The binder, an antibody Fv, covered a surface of the sporulation-specific cell division protein SsgB from Streptomycetaceae that was made mostly of strands and their adjoining loops. Aliphatic and aromatic side chains lay between acidic loops and a group of arginines.

Target: MPGRHPMHDQGPAGGADSTALPLEAQLFVGEGQFIDLPVRFAYRREAPFAVLLEFPGPNEGAGAWEFSRDLLWEGLHEPAGLGDVRIWPPCHCRGRRQLRIMLVGNEGTALLDLPAKPLRDWLRDRSFALVPRGTESGLIDWDAELGRLVGDR

Starting design: VH: QVQLVQSGPEVKKPGASVKVSCKASGYTFTDYSISWVRQAPGQGLEWLGWINPNSGETNYAQKFQGRVTMTTDTSTSTASMELRSLRSDDTAVYYCARQRQVIIGEDLPTDDGPLDPWGQGTLVTVSS VL: DIQMTQSPVSLSASVGDRVTITCRASQSIDIFVNWYQQKPGRAPKLLIYYNDNLQTGGPSRFSGRGSETEFSLTISSLQPEDFATYYCQQVYSSPTTFGQGTKLEIK

Predicted complex (target, then binder):
Amino acid sequence: MPGRHPMHDQGPAGGADSTALPLEAQLFVGEGQFIDLPVRFAYRREAPFAVLLEFPGPNEGAGAWEFSRDLLWEGLHEPAGLGDVRIWPPCHCRGRRQLRIMLVGNEGTALLDLPAKPLRDWLRDRSFALVPRGTESGLIDWDAELGRLVGDR
Amino acid sequence: QVQLVQSGPEVKKPGASVKVSCKASGYTFTDYSISWVRQAPGQGLEWLGWINPNSGETNYAQKFQGRVTMTTDTSTSTASMELRSLRSDDTAVYYCARQRQVIIGEDLPTDDGPLDPWGQGTLVTVSS
Amino acid sequence: DIQMTQSPVSLSASVGDRVTITCRASQSIDIFVNWYQQKPGRAPKLLIYYNDNLQTGGPSRFSGRGSETEFSLTISSLQPEDFATYYCQQVYSSPTTFGQGTKLEIK
């Protein structure tokens, strides 16, 4: 399919409400083998506590996985898990330099290895710039709302 | 909820064949492979192979190639395993078990999942 | 074929003890090991999958650890219902293979 893949990866400078990161993951498929699998992480201001992990192309039927942005950030540094998502950081002691994510569905599991550095940089430089960590619940500007009630409208 | 219920015990003579059935309930039968595992009396677990009820694909352990046939009937949610040319050392409890699958990439080889749940087991005794 | 070697073959322990059962693979299998519990006369039951994931509904006193070739199952405080035989299984490559089992007896 001829596409505009690079143009879909526009961050806050091109779109004020969202940012995305395409990555090449490796999916374990048995027989001691991993295969390349395109994935896409997305973050939206309207859902400030969550990141979205998508499977573009022929794997769109696998759906999208929405989970905690804080879980992803924690998992980049220490093993972390919540519900159906578990994340392990790279481990020099085992020679694995990739982040590992396990997705547990009703029908089975998926195990993905992906580059940690681009994902960490994207969270820090794009997602946290859009909505700083710890400020997610504060998106309503109470001073502006109080001003509207008292004087202007 | 998820259950695998197996056929009753069998007594066979050497050289005969046996067919063990396994009826699944509580889940979508075609979404998961069925593995067959046996356990000789007082011994450990030995895998015989699996069948994918969606595709019909099978993967048999080399030891059983040529002697084992696995089939499914999706209309009754039933998996079957036939073992031919029986010998006395085929005496064992035969289990079916549901194998979890990789949830991404339906066309990929996926025989890396854990077995959950297991059927209750079927004792097959081979004696003269 | 990948060989899975369990140790010990059997052991006796008291209620409340911390018990560890080990499993060694003949080659690296990353994290692709499962653990099963089998009580006498019953089918095996999945406890731990992919090294350290506790099966839903499993008791939290069971834990797994390891990587590559060395794996262990730990029961942090042994209970009377833990009397059983435990099996490890590699699911890294076909044919999937099991350890020979470890029989745990309660004193």

Every structure here, and every gain, loss or tie in affinity, was estimated by computation rather than measured. H: and L: mark the binder's heavy and light chains, numbered sequentially along each, and unprefixed residues belong to the target. Each mutant was built from and compared with the parent, the best design up to that point.

The first mutant combined H:I103→L, H:P109→A, L:D30→E and L:Y50→N, and predicted affinity fell sharply. In the parent, H:I103 in CDR-H3 lay against W65 and the E107–A110 stretch, its backbone hydrogen-bonded to T109, while H:P109 made no lasting contact. L:D30 in CDR-L1 formed a salt bridge with R100, and L:Y50 in CDR-L2 covered M102. The mutant could not be placed reliably, and no single edit could be blamed.

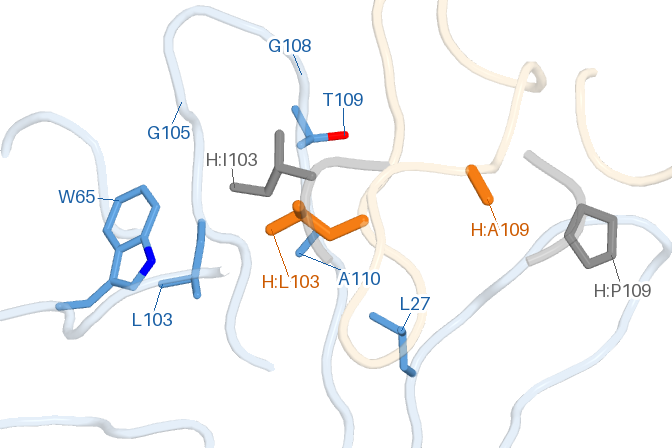
H:I103→L and H:P109→A laid onto the parent's pose near W65, T109 and A110, with old side chains gray, new ones orange and target residues blue. Here and below, any dashes link polar atoms that lie close in one sampled model; the description keeps to bonds found in a majority of the models.

H:I104→F, H:P109→V, L:D52→Y and L:V91→Y left predicted affinity about level. At H:104 in CDR-H3, phenylalanine kept the hydrophobic contacts with L27, F55, A62 and A110 and exchanged N59 for L37. In CDR-L2, tyrosine replaced the L:D52 salt bridge to R86 with a backbone hydrogen bond and packing against W88. Neither H:V109 nor L:Y91 in CDR-L3 engaged the target steadily. Gains and losses may have cancelled, and the parent was kept.

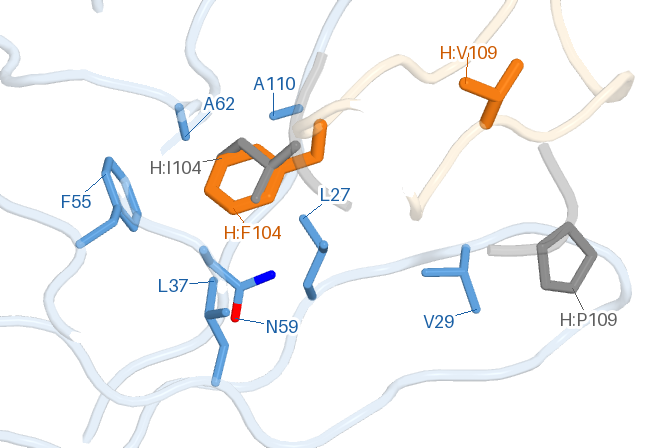
H:I104→F and H:P109→V with L27, L37, F55, A62 and A110.

With H:D112→L, L:D30→F, L:F32→P and L:Y92→S, predicted affinity fell steeply. H:D112 in CDR-H3, L:F32 in CDR-L1 and L:Y92 in CDR-L3 had all touched F28. No dependable pose emerged, plausibly because the edits removed aromatic rings around F28 along with the charge that paired with R100.

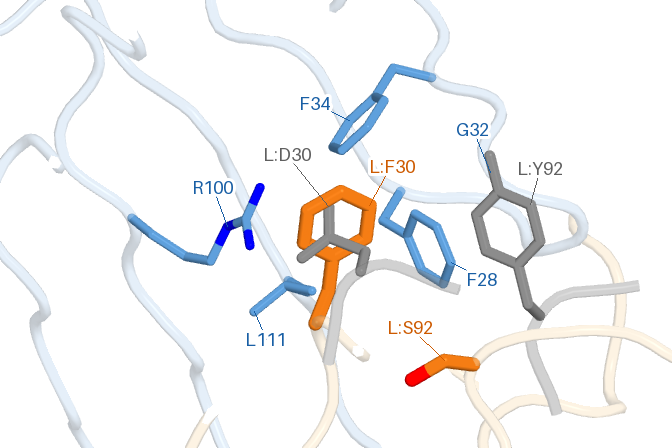
L:Y92→S and L:D30→F with F28, G32, F34, R100 and L111.

L:N53→D alone caused a large fall in predicted affinity. This CDR-L2 asparagine had hydrogen-bonded to R86 and rested on M102. An acid near arginine might seem attractive, but L:D52 already paired with R86, and a second charge may have been costly to bury against methionine. Without a credible pose, that remained an inference.

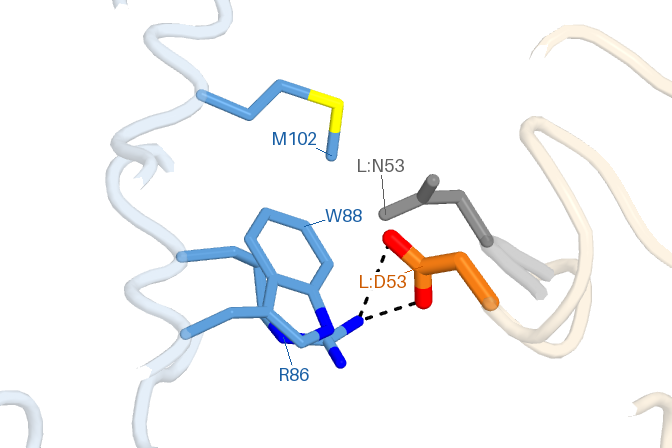
L:N53→D with R86, W88 and M102.

H:Q101→K raised predicted affinity. The CDR-H3 glutamine had made a backbone hydrogen bond to T109, whereas lysine formed a salt bridge with E107, and H:P109 now met V29. Positive charge probably suited this acidic loop, which had H:D31 close by in the starting design. This mutant became the parent.

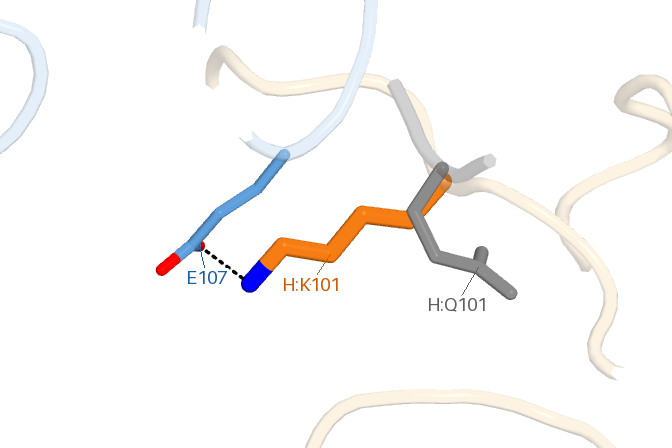
H:Q101→K with E107.

Predicted affinity fell heavily with H:I103→Y, L:Y49→L, L:D52→S and L:Y92→M, and the binder's position became uncertain. Tyrosine may have been too bulky for the isoleucine's place beside W65. The mutant also gave up the acid facing R86 and the ring against F28, while the framework residue L:Y49 had only grazed V104 and T109.

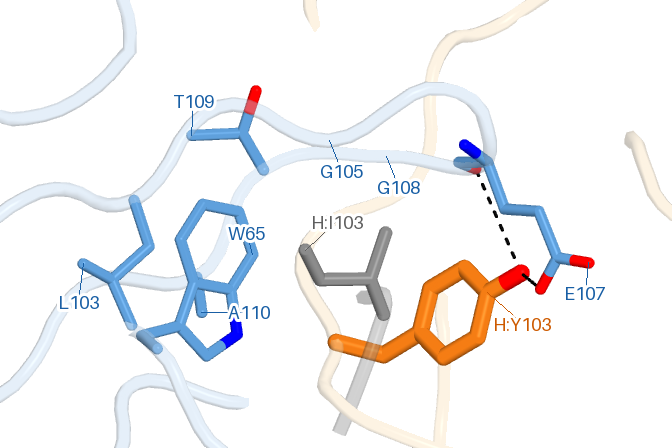
H:I103→Y with W65, L103 and the E107–A110 stretch.

The single edit L:F32→L lowered predicted affinity greatly and left no convincing pose. The phenylalanine had nestled against F28, F34 and L111. Since leucine is also hydrophobic, this patch seemed to need the size or flat face of a ring.

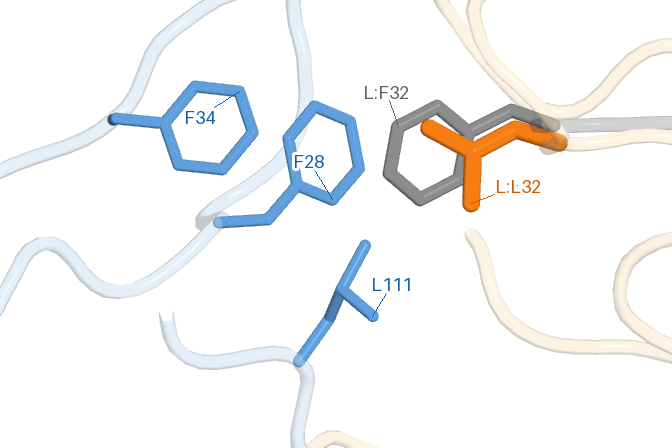
L:F32→L with F28, F34 and L111.

H:I103→H, H:P109→I, L:N53→Q and L:S94→H brought a steep fall in predicted affinity. They put a polar ring at the isoleucine's packing site, replaced the proline on V29, lengthened the amide facing R86, and enlarged a CDR-L3 residue that had a backbone hydrogen bond to E31. The complex was too uncertain to show which mattered.

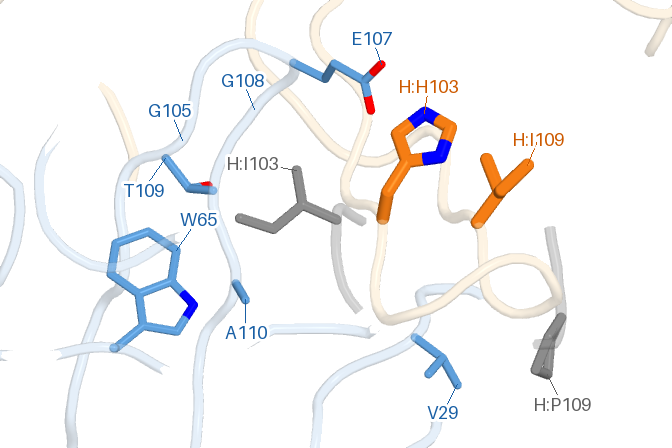
H:I103→H and H:P109→I with V29, W65, T109 and A110.

After L:Y92→F, predicted affinity was essentially unchanged. The ring still met F28 and G32, and the backbone hydrogen bonds to E31 and G32 survived, so the hydroxyl appeared dispensable. H:V102 and H:P109 lost touch with L27 and V29, and the parent stayed.

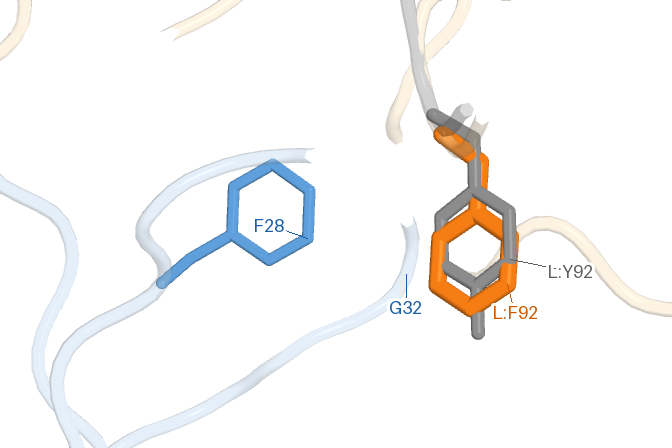
L:Y92→F with F28 and G32.

When H:I104→Q, H:P109→R, L:Y92→F and L:S93→T were combined, predicted affinity fell. Glutamine left the site formed by L27, F55, A62 and A110 and touched only V29, which H:R109 no longer contacted. L:F92 kept its packing, and L:T93 in CDR-L3 added a hydrogen bond to E31, but H:I103 lost W65. A polar side chain in place of the hydrophobic H:I104 was a likely cause, though it was not tested alone.

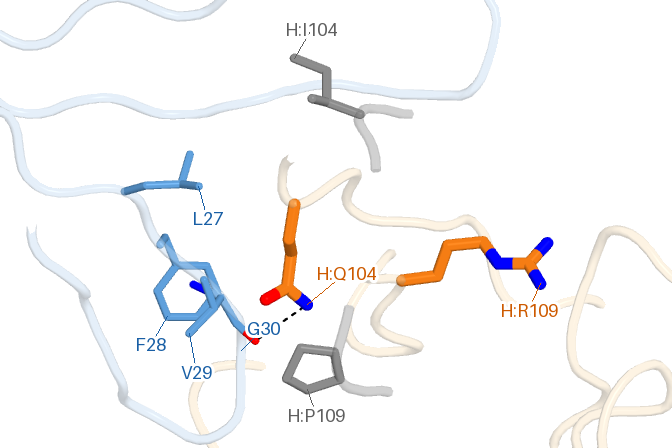
H:I104→Q and H:P109→R with L27, F28, V29 and G30, the parent laid onto the mutant's pose.

For H:I103→V, L:D30→E, L:Y50→V and L:D52→F, predicted affinity fell far below the parent's, with no trustworthy pose. Smaller side chains may have left gaps at W65 and M102, while the acid facing R100 grew longer and the one facing R86 disappeared.

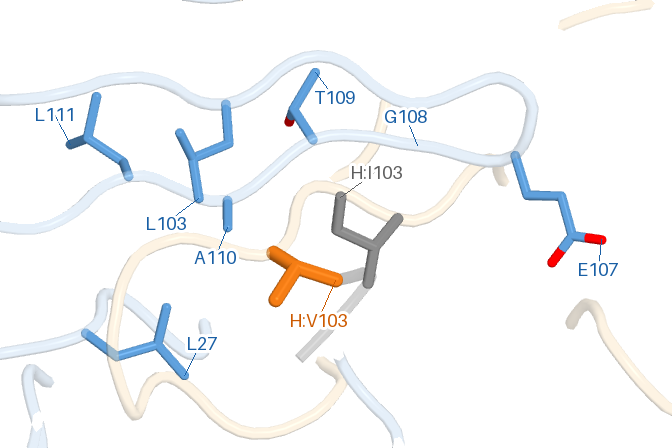
H:I103→V laid onto the parent's pose near L103, T109 and A110.

Predicted affinity rose with H:Y32→H, H:E57→G, H:D111→G and H:D112→P. In CDR-H1, histidine stayed against E107 but lost the tyrosine's hydrogen bond to its backbone. H:57 in CDR-H2 made no steady contact before or after. In CDR-H3, glycine at H:111 gained a backbone hydrogen bond to F28. Proline at H:112 kept the G30 contact and removed an aspartate that had hydrogen-bonded to the backbone of E31 but sat near its like charge. H:V102 shifted from L27 to G108–A110, and H:I103 lost W65 and G108. Less repulsion and the new backbone pairing may both have helped, and all four edits were carried forward.

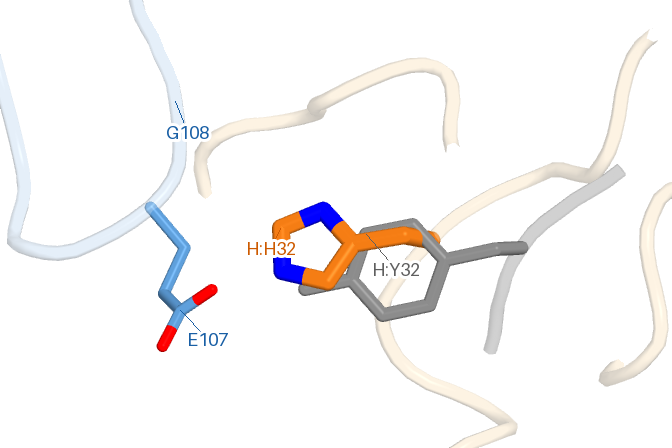
H:Y32→H with E107 and G108.

H:S33→G, H:Q99→N, H:R100→Q and L:S93→K produced a rise in predicted affinity. H:33 in CDR-H1 and H:99 in CDR-H3 had no steady contacts in either form. The contact at H:100 moved from E107 to G108, and L:K93 only brushed E31 and G32. H:K101 formed a backbone hydrogen bond to T109, H:V102 returned to L27, and H:I103 regained W65. The edited residues' own contacts did not explain the gain, which may have come from CDR-H3 settling differently. This mutant became the parent.

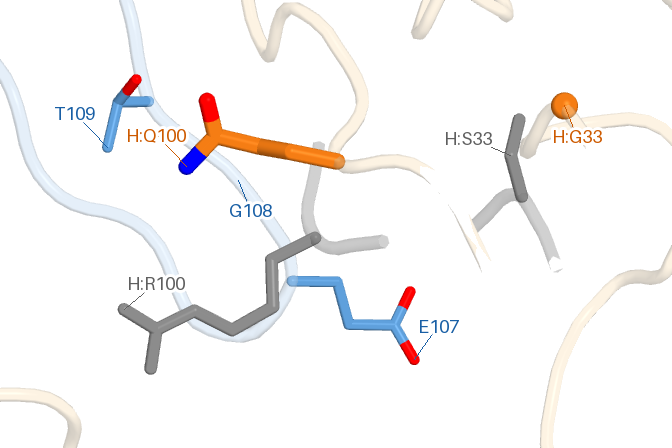
H:R100→Q and H:S33→G with E107, G108 and T109.

H:I104→Y, H:P112→K, L:F32→P and L:Y92→H led to a large fall in predicted affinity and no reliable pose. They brought a hydroxyl to the hydrophobic L27–F55 site, replaced the proline now against E31, and changed the ring beside G32. Losing L:F32 from F28, F34 and L111 might have been enough, given the earlier leucine result.

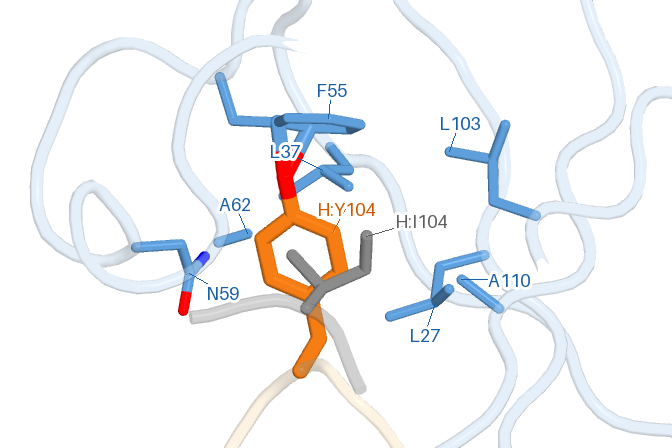
H:I104→Y with L27, L37, F55, A62 and A110.

The best design overall carried H:Y32→H, H:S33→G, H:E57→G, H:Q99→N, H:R100→Q, H:Q101→K, H:D111→G, H:D112→P and L:S93→K. Its predicted affinity was far above the starting design's, and its modelled interface was moderately confident.

Final design: VH: QVQLVQSGPEVKKPGASVKVSCKASGYTFTDHGISWVRQAPGQGLEWLGWINPNSGGTNYAQKFQGRVTMTTDTSTSTASMELRSLRSDDTAVYYCARNQKVIIGEDLPTGPGPLDPWGQGTLVTVSS VL: DIQMTQSPVSLSASVGDRVTITCRASQSIDIFVNWYQQKPGRAPKLLIYYNDNLQTGGPSRFSGRGSETEFSLTISSLQPEDFATYYCQQVYKSPTTFGQGTKLEIK

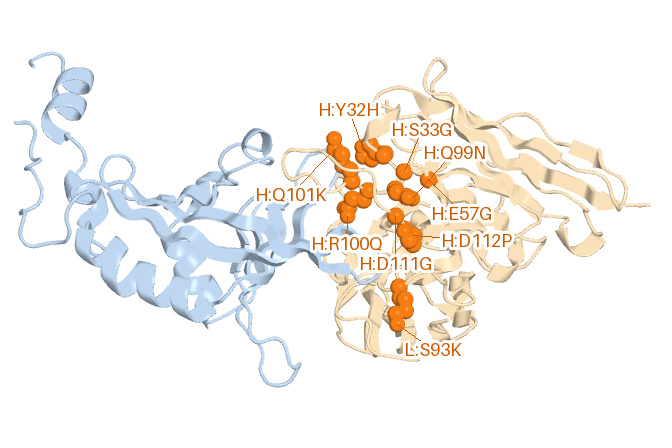
The final complex, target pale blue and binder pale orange, with side chains that differ from the start as orange spheres.

For this target, the predictions favored hydrophobic CDR-H3 side chains at H:103, against W65 and G108–A110, and at H:104, against L27 and F55. Every mutant replacing H:I103 fared much worse, though always with other edits present. H:104 accommodated isoleucine or phenylalanine, while glutamine and tyrosine appeared only in poorer mutants. On the light chain, the predictions favored phenylalanine at L:32, the neutral amide of L:N53, and tyrosine or phenylalanine at L:92. L:Y50 on M102 and L:D30 and L:D52 opposite R100 and R86 persisted throughout the parents, though none was tested alone and L:D52→Y was tolerated in combination.

Near E107 the predictions favored positive charge: H:Q101→K helped by itself, although in the final model H:R98 held the salt bridge and H:K101 lay against E107. Less certainly, they favored uncharged residues at H:111 and H:112, near F28 and E31. The clearest changes to avoid were leucine at L:32 and an acid at L:53.